# Following a minibinder across an Aha1-like domain

Let's begin with the surface the binder covered: a patch of helices, strands and loops, rich in aromatic side chains and glutamates. It belonged to the Activator of Hsp90 ATPase homologue 1/2-like C-terminal domain-containing protein from Tessaracoccus flavescens.

Here is the target: MIRHTTGRLRGDNEIAVARTFRGTADDVWQSFTDPTRLSRWYGTYTGDCADGRVTVVMTAEEGHEGTPFHIVRCERPHVLEARAEEAGVEWRLTLEVTEHDGISTLTLVQAFDSPDEVGSVGPGWEYYLDRLVAAETGQDVEAISWDEYYPVQQAYYTQLATQMRF

And here is the 88-residue starting binder: MEERYSPEERARLDRMRAFVREMRLFAAFPFPPRQRRLGRAFVAYLRDEGLLPRDASPKSIRLDDPATAEAVERFIRENGLEHYLEAA

Predicted starting complex, target first:
């Protein structure tokens, strides 16, 4: 299957990857904050957004200690900003949800400290956002193959990274 | 710290650097579990060899250290990943 890249440069050093859904911003918000719905396309979590920390465990990594995320902003249903550190990489992520005329847009924004990571991270978010769309539209999440995204999309994101300012 | 290399040696070293970056990123978000396990195994391997301190970022891995370069090649061979070192 041909998978078109959708990520775009935002500001100086961020990428924004977006998907659209029929429905409300609050329903889209729950696709990544309701533990049962999140588990259909990514994983689950423990902890509490109100306390500013959650620990995310991917579905296929049961028994792993998980990845702690520091919640910077949690403004339901529009903005979730979080930071994590994993394998020496600091993740600065924002999930933005907007709604217009019964169509909601989820935009995942990731900030980078250098261009070297963009070529690998961009395809990863294309993959997981397509898994989210499949889960939320009753399609087979497991029919989505990683090989359709990486390394085939790496060149697009490497080129995008050349336009960044750090 | 840069050493003289033939064009072929430089190209191979560049491919090894790309491999190290990829394994580091595989260990982190947002890669699928299979890739994440491989990246974690690589990072753990270098730590077990004493080539990456427990509290050091994997970003600090450098191939201008010969012991580290040799360990990376060993990991590649032992895991059947030699295609990373082959010319395109």
């Amino acid at each position: 299957m041909i998978r078109h890249t959708t990520g775009r440069l935002r500001g100086d050093n961020e990428i924004a990857v977006a998907r659209t859904f029929r429905g409300t911003a609050d329903d889209v918000w729950q696709s990544f904050t309701d533990p049962t719905r999140l588990s259909r396309w990514y994983g689950t979590y423990t902890g509490d957004c109100a306390d500013g920390r959650v620990t995310v465990v991917m579905t296929a990594e049961e028994g792993h200690e998980g990845t702690p995320f520091h919640i910077v902003r949690c403004e339901r249903p529009h903005v979730l900003e979080a930071r994590a550190e994993e394998a020496g990489v600091e993740w600065r992520l924002t999930l933005e949800v907007t709604e217009h005329d019964g169509i909601s847009t989820l935009t995942l924004v990731q900030a980078f400290d250098s261009p070297d990571e963009v070529g690998s991270v961009g395809p990863g978010w294309e993959y997981y956002l397509d898994r989210l769309v499949a889960a939320e539209t009753g399609q087979d999440v497991e029919a989505i193959s990683w090989d359709e995204y990486y390394p085939v999309q790496q060149a697009y994101y490497t080129q995008l990274a050349t336009q960044m300012r750090f | 710290m840069e050493e003289r290399y033939s064009p072929e040696e430089r190209a191979r070293l560049d491919r090894m650097r790309a491999f190290v970056r990829e394994m580091r990123l595989f260990a982190a978000f947002p890669f699928p579990p299979r890739q994440r396990r491989l990246g974690r195994a690589f990072v753990a391997y270098l730590r077990d060899e004493g080539l990456l301190p427990r509290d050091a970022s994997p970003k600090s891995i450098r191939l201008d250290d010969p012991a580290t370069a040799e360990a990376v090649e060993r990991f590649i061979r032992e895991n059947g990943l030699e295609h990373y070192l082959e010319a395109a």

All the structures and binding outcomes you will meet were computed, and none was measured. In each round, a script changed the best design so far, which I'll call the template.

## Round 1: R40H

R40, on the binder's second helix, formed salt bridges with target E61 and E86 and hydrogen-bonded to target H64. As a result of R40H, much predicted affinity was lost. The complex could not be modelled reliably, but a short, mostly neutral histidine was presumably a poor partner for those glutamates.

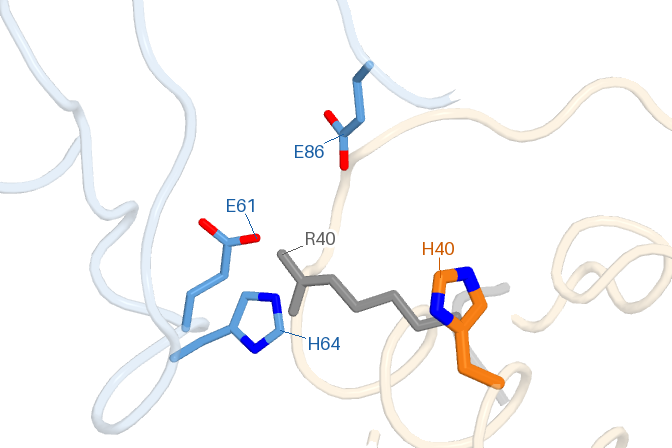
R40H near target E61, H64 and E86, with the old side chain gray, the new one orange and the target's residues blue. Throughout, dashed lines are the polar contacts of just the one model drawn; the text goes by what most predictions agree on, which may be fewer bonds.

## Round 2: R40S

The same arginine, with its links to target E61, H64 and E86, next became serine. The predicted binding verdict: greatly worsened. S40 made no lasting contact, and binder P33 lost target E61. Serine probably lacked both the reach and the charge.

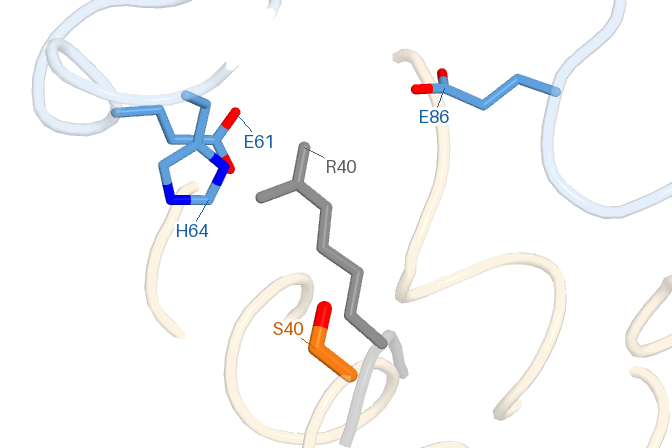
R40S with target E61, H64 and E86.

## Round 3: R40F

Phenylalanine then took the arginine's place beside target E61, H64 and E86. This variant's computed affinity fell far below the template's. F40 rested against target H64, but the salt bridges were gone, as was binder F29's backbone hydrogen bond to target E86. Bulk apparently could not replace charge.

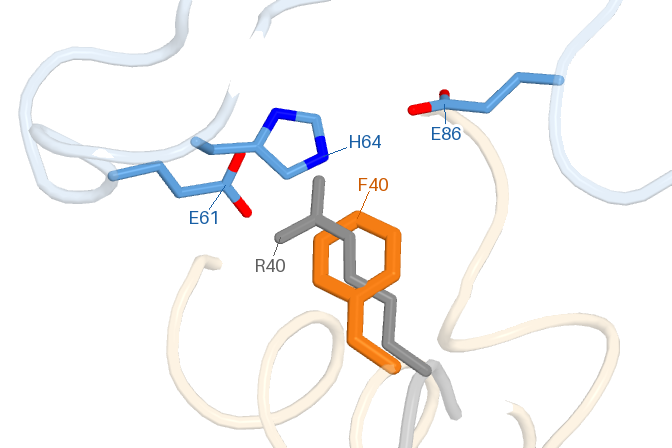
R40F with target E61, H64 and E86.

## Round 4: P30K, R37L and K59Y

Binder P30, in the loop between the first two helices, nestled among target W91, V121, G124, W125 and Y128. Binder R37 grazed target A60, and binder K59 paired with target E117. When binding was assessed, the variant was predicted to bind far less strongly than the template. No trustworthy arrangement emerged. Lysine in a hydrophobic pocket may have been costly, but I can't separate the three changes.

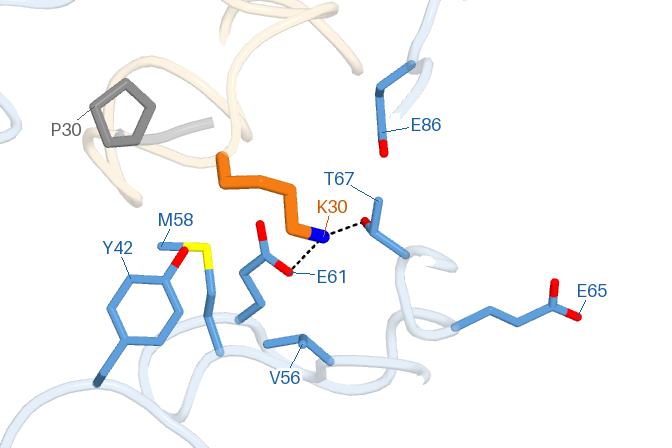
P30K with target residues including Y42, M58, T67 and E86.

## Round 5: F29Y

F29, in that same binder loop, lay against target Y42, F69, W91, L93 and W125, its backbone hydrogen-bonded to target E86. Adding a hydroxyl left predicted affinity about the same. Y29 touched target W91 and V121 and hydrogen-bonded to target E117, while binder P30 picked up target Y42. The new contacts perhaps offset those surrendered. The starting design remained the template.

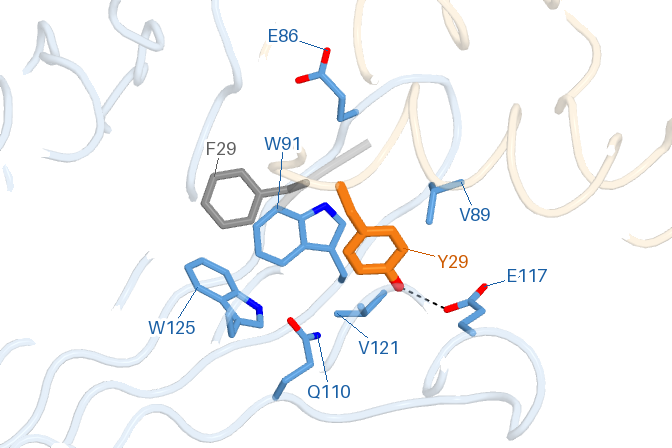
F29Y with target residues including W91, E117 and V121.

## Round 6: R24E, F31L and P58V

R24, on the binder's first helix, formed a salt bridge with target E117. Binder F31 leaned on target S120 and W146, and binder P58 on target A87. With these changes, a great deal of predicted affinity was lost. The binder's placement was uncertain. Charge repulsion and the missing aromatic ring were both plausible causes, neither tested alone.

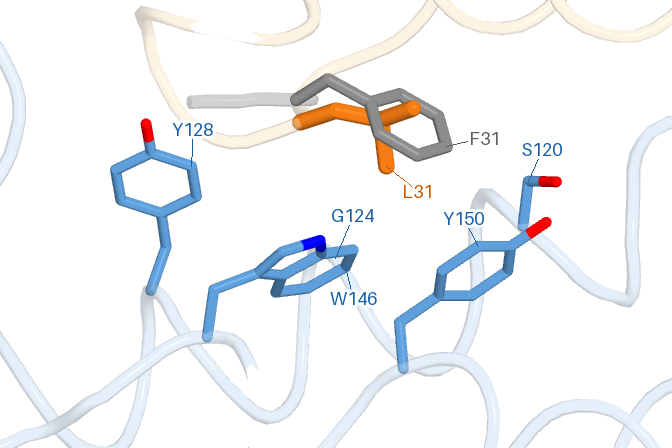
F31L with target residues including S120, Y128 and W146.

## Round 7: P7R, A28G and Q35E

P7, on the binder's first helix, had no regular target partner. A28, in the binder's loop, touched target V89 and W91, and Q35, on its second helix, met target W146. The predicted binding verdict: improved.

R7 also stayed clear of the target, G28 only brushed target E86, A87 and W91, and E35 kept target W146. Binder E22 gained hydrogen bonds to target S120 and Q154, while binder F29 gained target T67 but lost target L93, W125 and its hydrogen bond to E86. Glycine may have let the loop settle differently, though no single change could claim credit. All three entered the template.

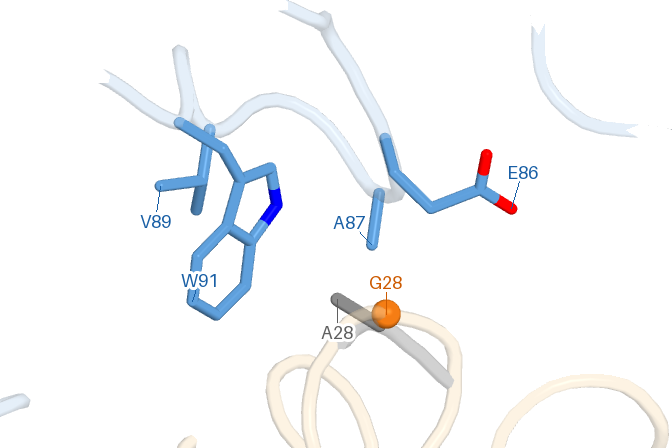
A28G with target E86, A87, V89 and W91.

## Round 8: G28F

The binder's new glycine had been skimming target E86, A87 and W91. For variant G28F, modelled affinity decreased sharply relative to the template. F28 pressed against target E86 and A87, but binder F29 lost target E86, binder P33 lost target M58, and binder E22 lost its bond to target Q154. The ring likely pushed the loop out of place.

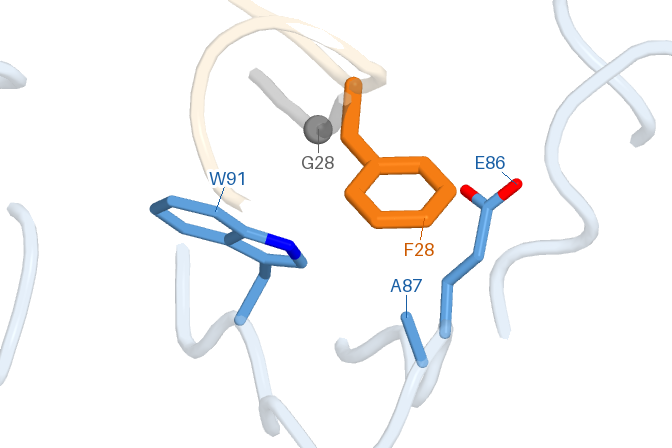
G28F with target E86, A87 and W91.

## Round 9: P30R

Binder P30 now sat against target V121, G124, W125 and Y128. The arginine variant was expected to bind much less strongly than the template. R30 reached elsewhere, forming a salt bridge with target E86 and hydrogen bonds to target T67 and the V56 backbone. Binder F29 lost target T67, F69 and E86. The long side chain seemed to have traded away the loop's fit for those bonds.

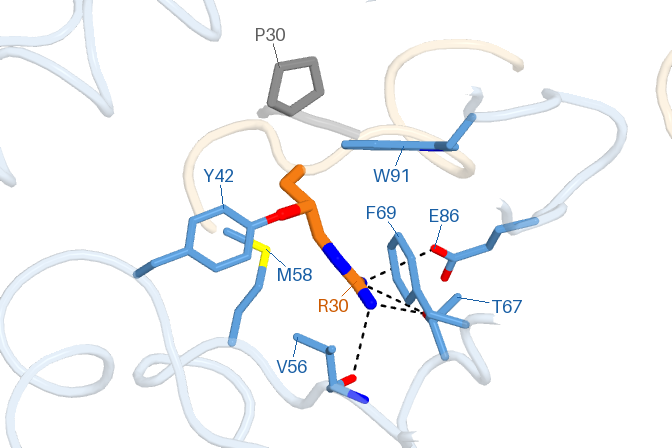
R30 from the P30R change, with target residues including V56, T67 and E86.

## Round 10: R24Q, A27N and R40E

Binder R24 touched target A87 and paired with target E117, binder A27 grazed target E86 and A87, and binder R40 paired with target E61. Together, the changes greatly decreased predicted affinity. No dependable complex was obtained. Placing glutamate opposite glutamate probably hurt, consistent with the earlier replacements of binder R40, although the other changes may have contributed.

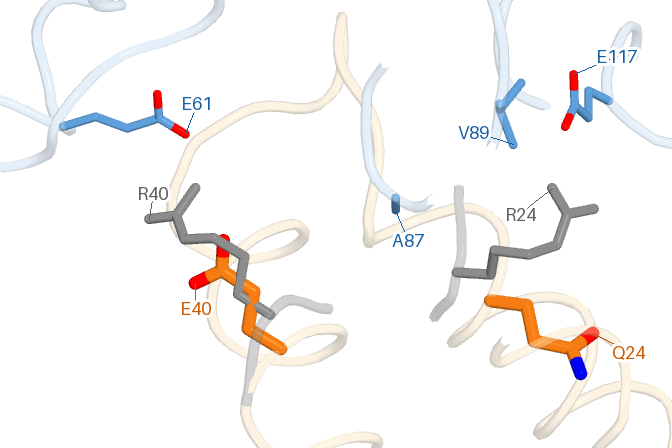
R40E and R24Q with target E61, A87, V89 and E117.

## Round 11: P30L

Back at the binder proline, amid target V121, G124, W125 and Y128, came leucine. As a result, predicted affinity dropped steeply. L30 touched target W91, V121, G124 and W125, but not Y128, and binder E22 lost its bonds to target S120 and Q154. Even a hydrophobic side chain could apparently be too large here.

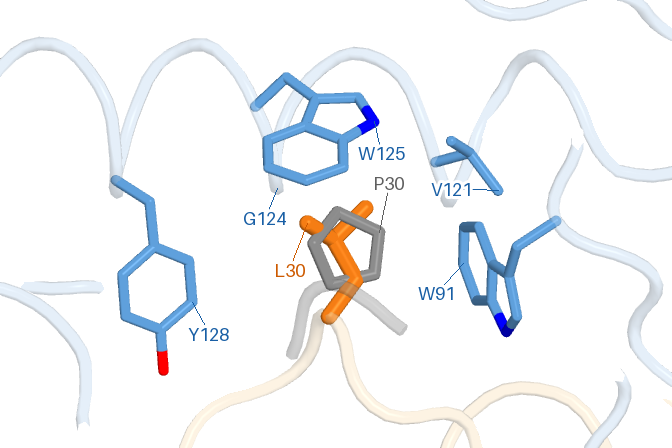
P30L with target W91, V121, G124, W125 and Y128.

## Round 12: R24M, A27L and G28W

Binder R24 held its salt bridge to target E117, while binder A27 and G28 lightly touched target E86 and A87. The computed verdict on binding: much worse. M24 had no stable partner, L27 met target A87, and W28 lay against target V89, W91 and E117. Binder E22 again lost its bonds to target S120 and Q154. Crowding at binder position 28 would echo G28F, but the missing salt bridge was another suspect.

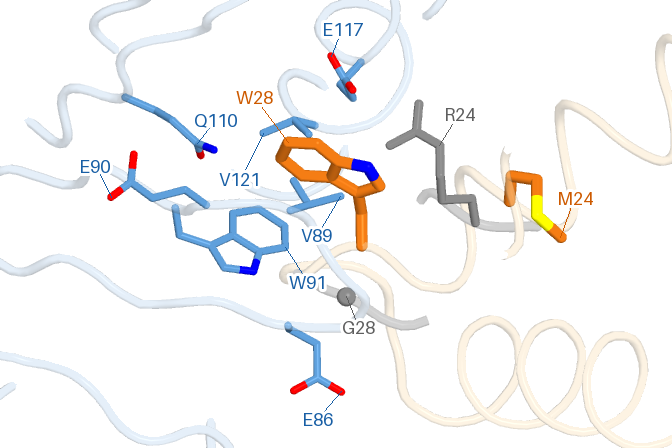
G28W and R24M with target residues including V89, W91 and E117.

## Round 13: P30M

Flexible methionine replaced the binder proline facing target V121, G124, W125 and Y128. This variant's predicted affinity was far lower than the template's. M30 made the same contacts as leucine, while binder F31 lost target V121 and binder P33 lost target M58. Flexibility seemingly did not compensate for size.

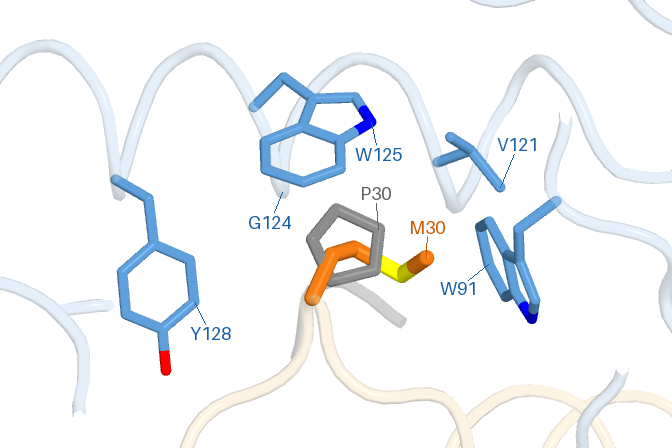
P30M with target W91, V121, G124, W125 and Y128.

## Round 14: R21E, F29H and F31Y

R21, on the binder's first helix, hydrogen-bonded to the backbone of target D116. Binder F29 touched target T67, F69, E86 and W91, and binder F31 touched target S120, V121 and W146. The variant was predicted to bind far more weakly than the template. E21 disengaged, H29 moved to target E117, S120 and V121, and Y31 kept target W146 while hydrogen-bonding to the target's S120 backbone. Acid near target D116 or a more polar ring at binder position 29 could have been responsible.

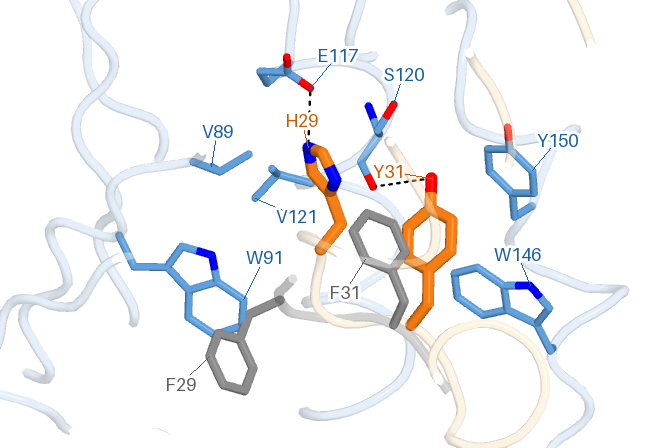
F29H and F31Y with target residues including W91, E117, S120 and W146.

## Round 15: P30A

Alanine took its turn at the binder proline, beside target V121, G124, W125 and Y128. Within the binder, this change increased predicted affinity for the target. A30 fitted against target W91, G124 and W125. Binder R24 and L25 gained target V89, and R24 hydrogen-bonded to the target's G88 backbone.

Some contacts lost here, such as binder P33 with target M58, had also vanished in weaker variants, so those losses alone explained little. Size offered the more consistent reading: a methyl group probably let the loop sit close. P30A was kept.

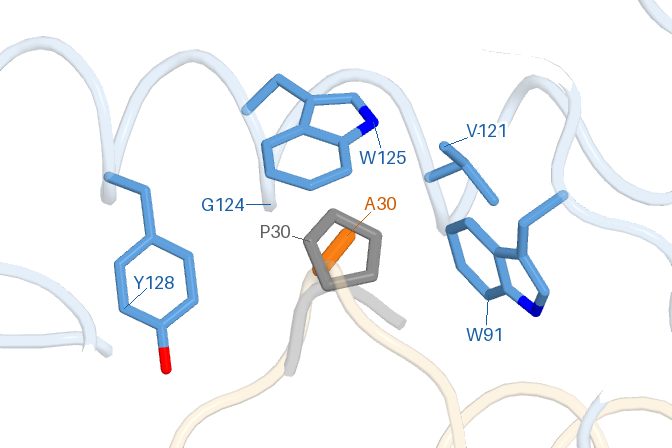
P30A with target W91, V121, G124, W125 and Y128.

## What this target wants

The best design carried P7R, A28G, P30A and Q35E. Its interface was modelled with confidence, and it was predicted to bind far better than the start.

Here is its sequence: MEERYSREERARLDRMRAFVREMRLFAGFAFPPRERRLGRAFVAYLRDEGLLPRDASPKSIRLDDPATAEAVERFIRENGLEHYLEAA

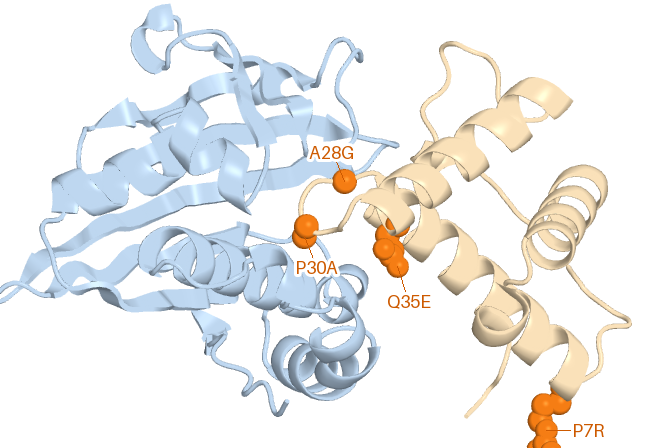
The final complex, with the target pale blue, the binder pale orange and side chains that differ from the start as orange spheres.

The predictions favored a binder loop mixing small and aromatic residues. Position 30 did best with alanine against target W91, G124 and W125, and position 28 suited glycine or alanine. Position 29 accommodated phenylalanine near target F69 and W91, with tyrosine tolerated in the starting design. Binder F31 and P32 covered target W146, although neither was changed alone.

Around that loop, the predictions favored arginine at binder position 40, facing target E61. Binder R36 also paired with that glutamate, binder E22 hydrogen-bonded to target S120 and Y150, and binder R24 to the target's A87 and G88 backbone, though their individual importance remained untested. What the predictions most clearly warned against was bulk at binder positions 28 and 30, and giving up the long, positive side chain at 40.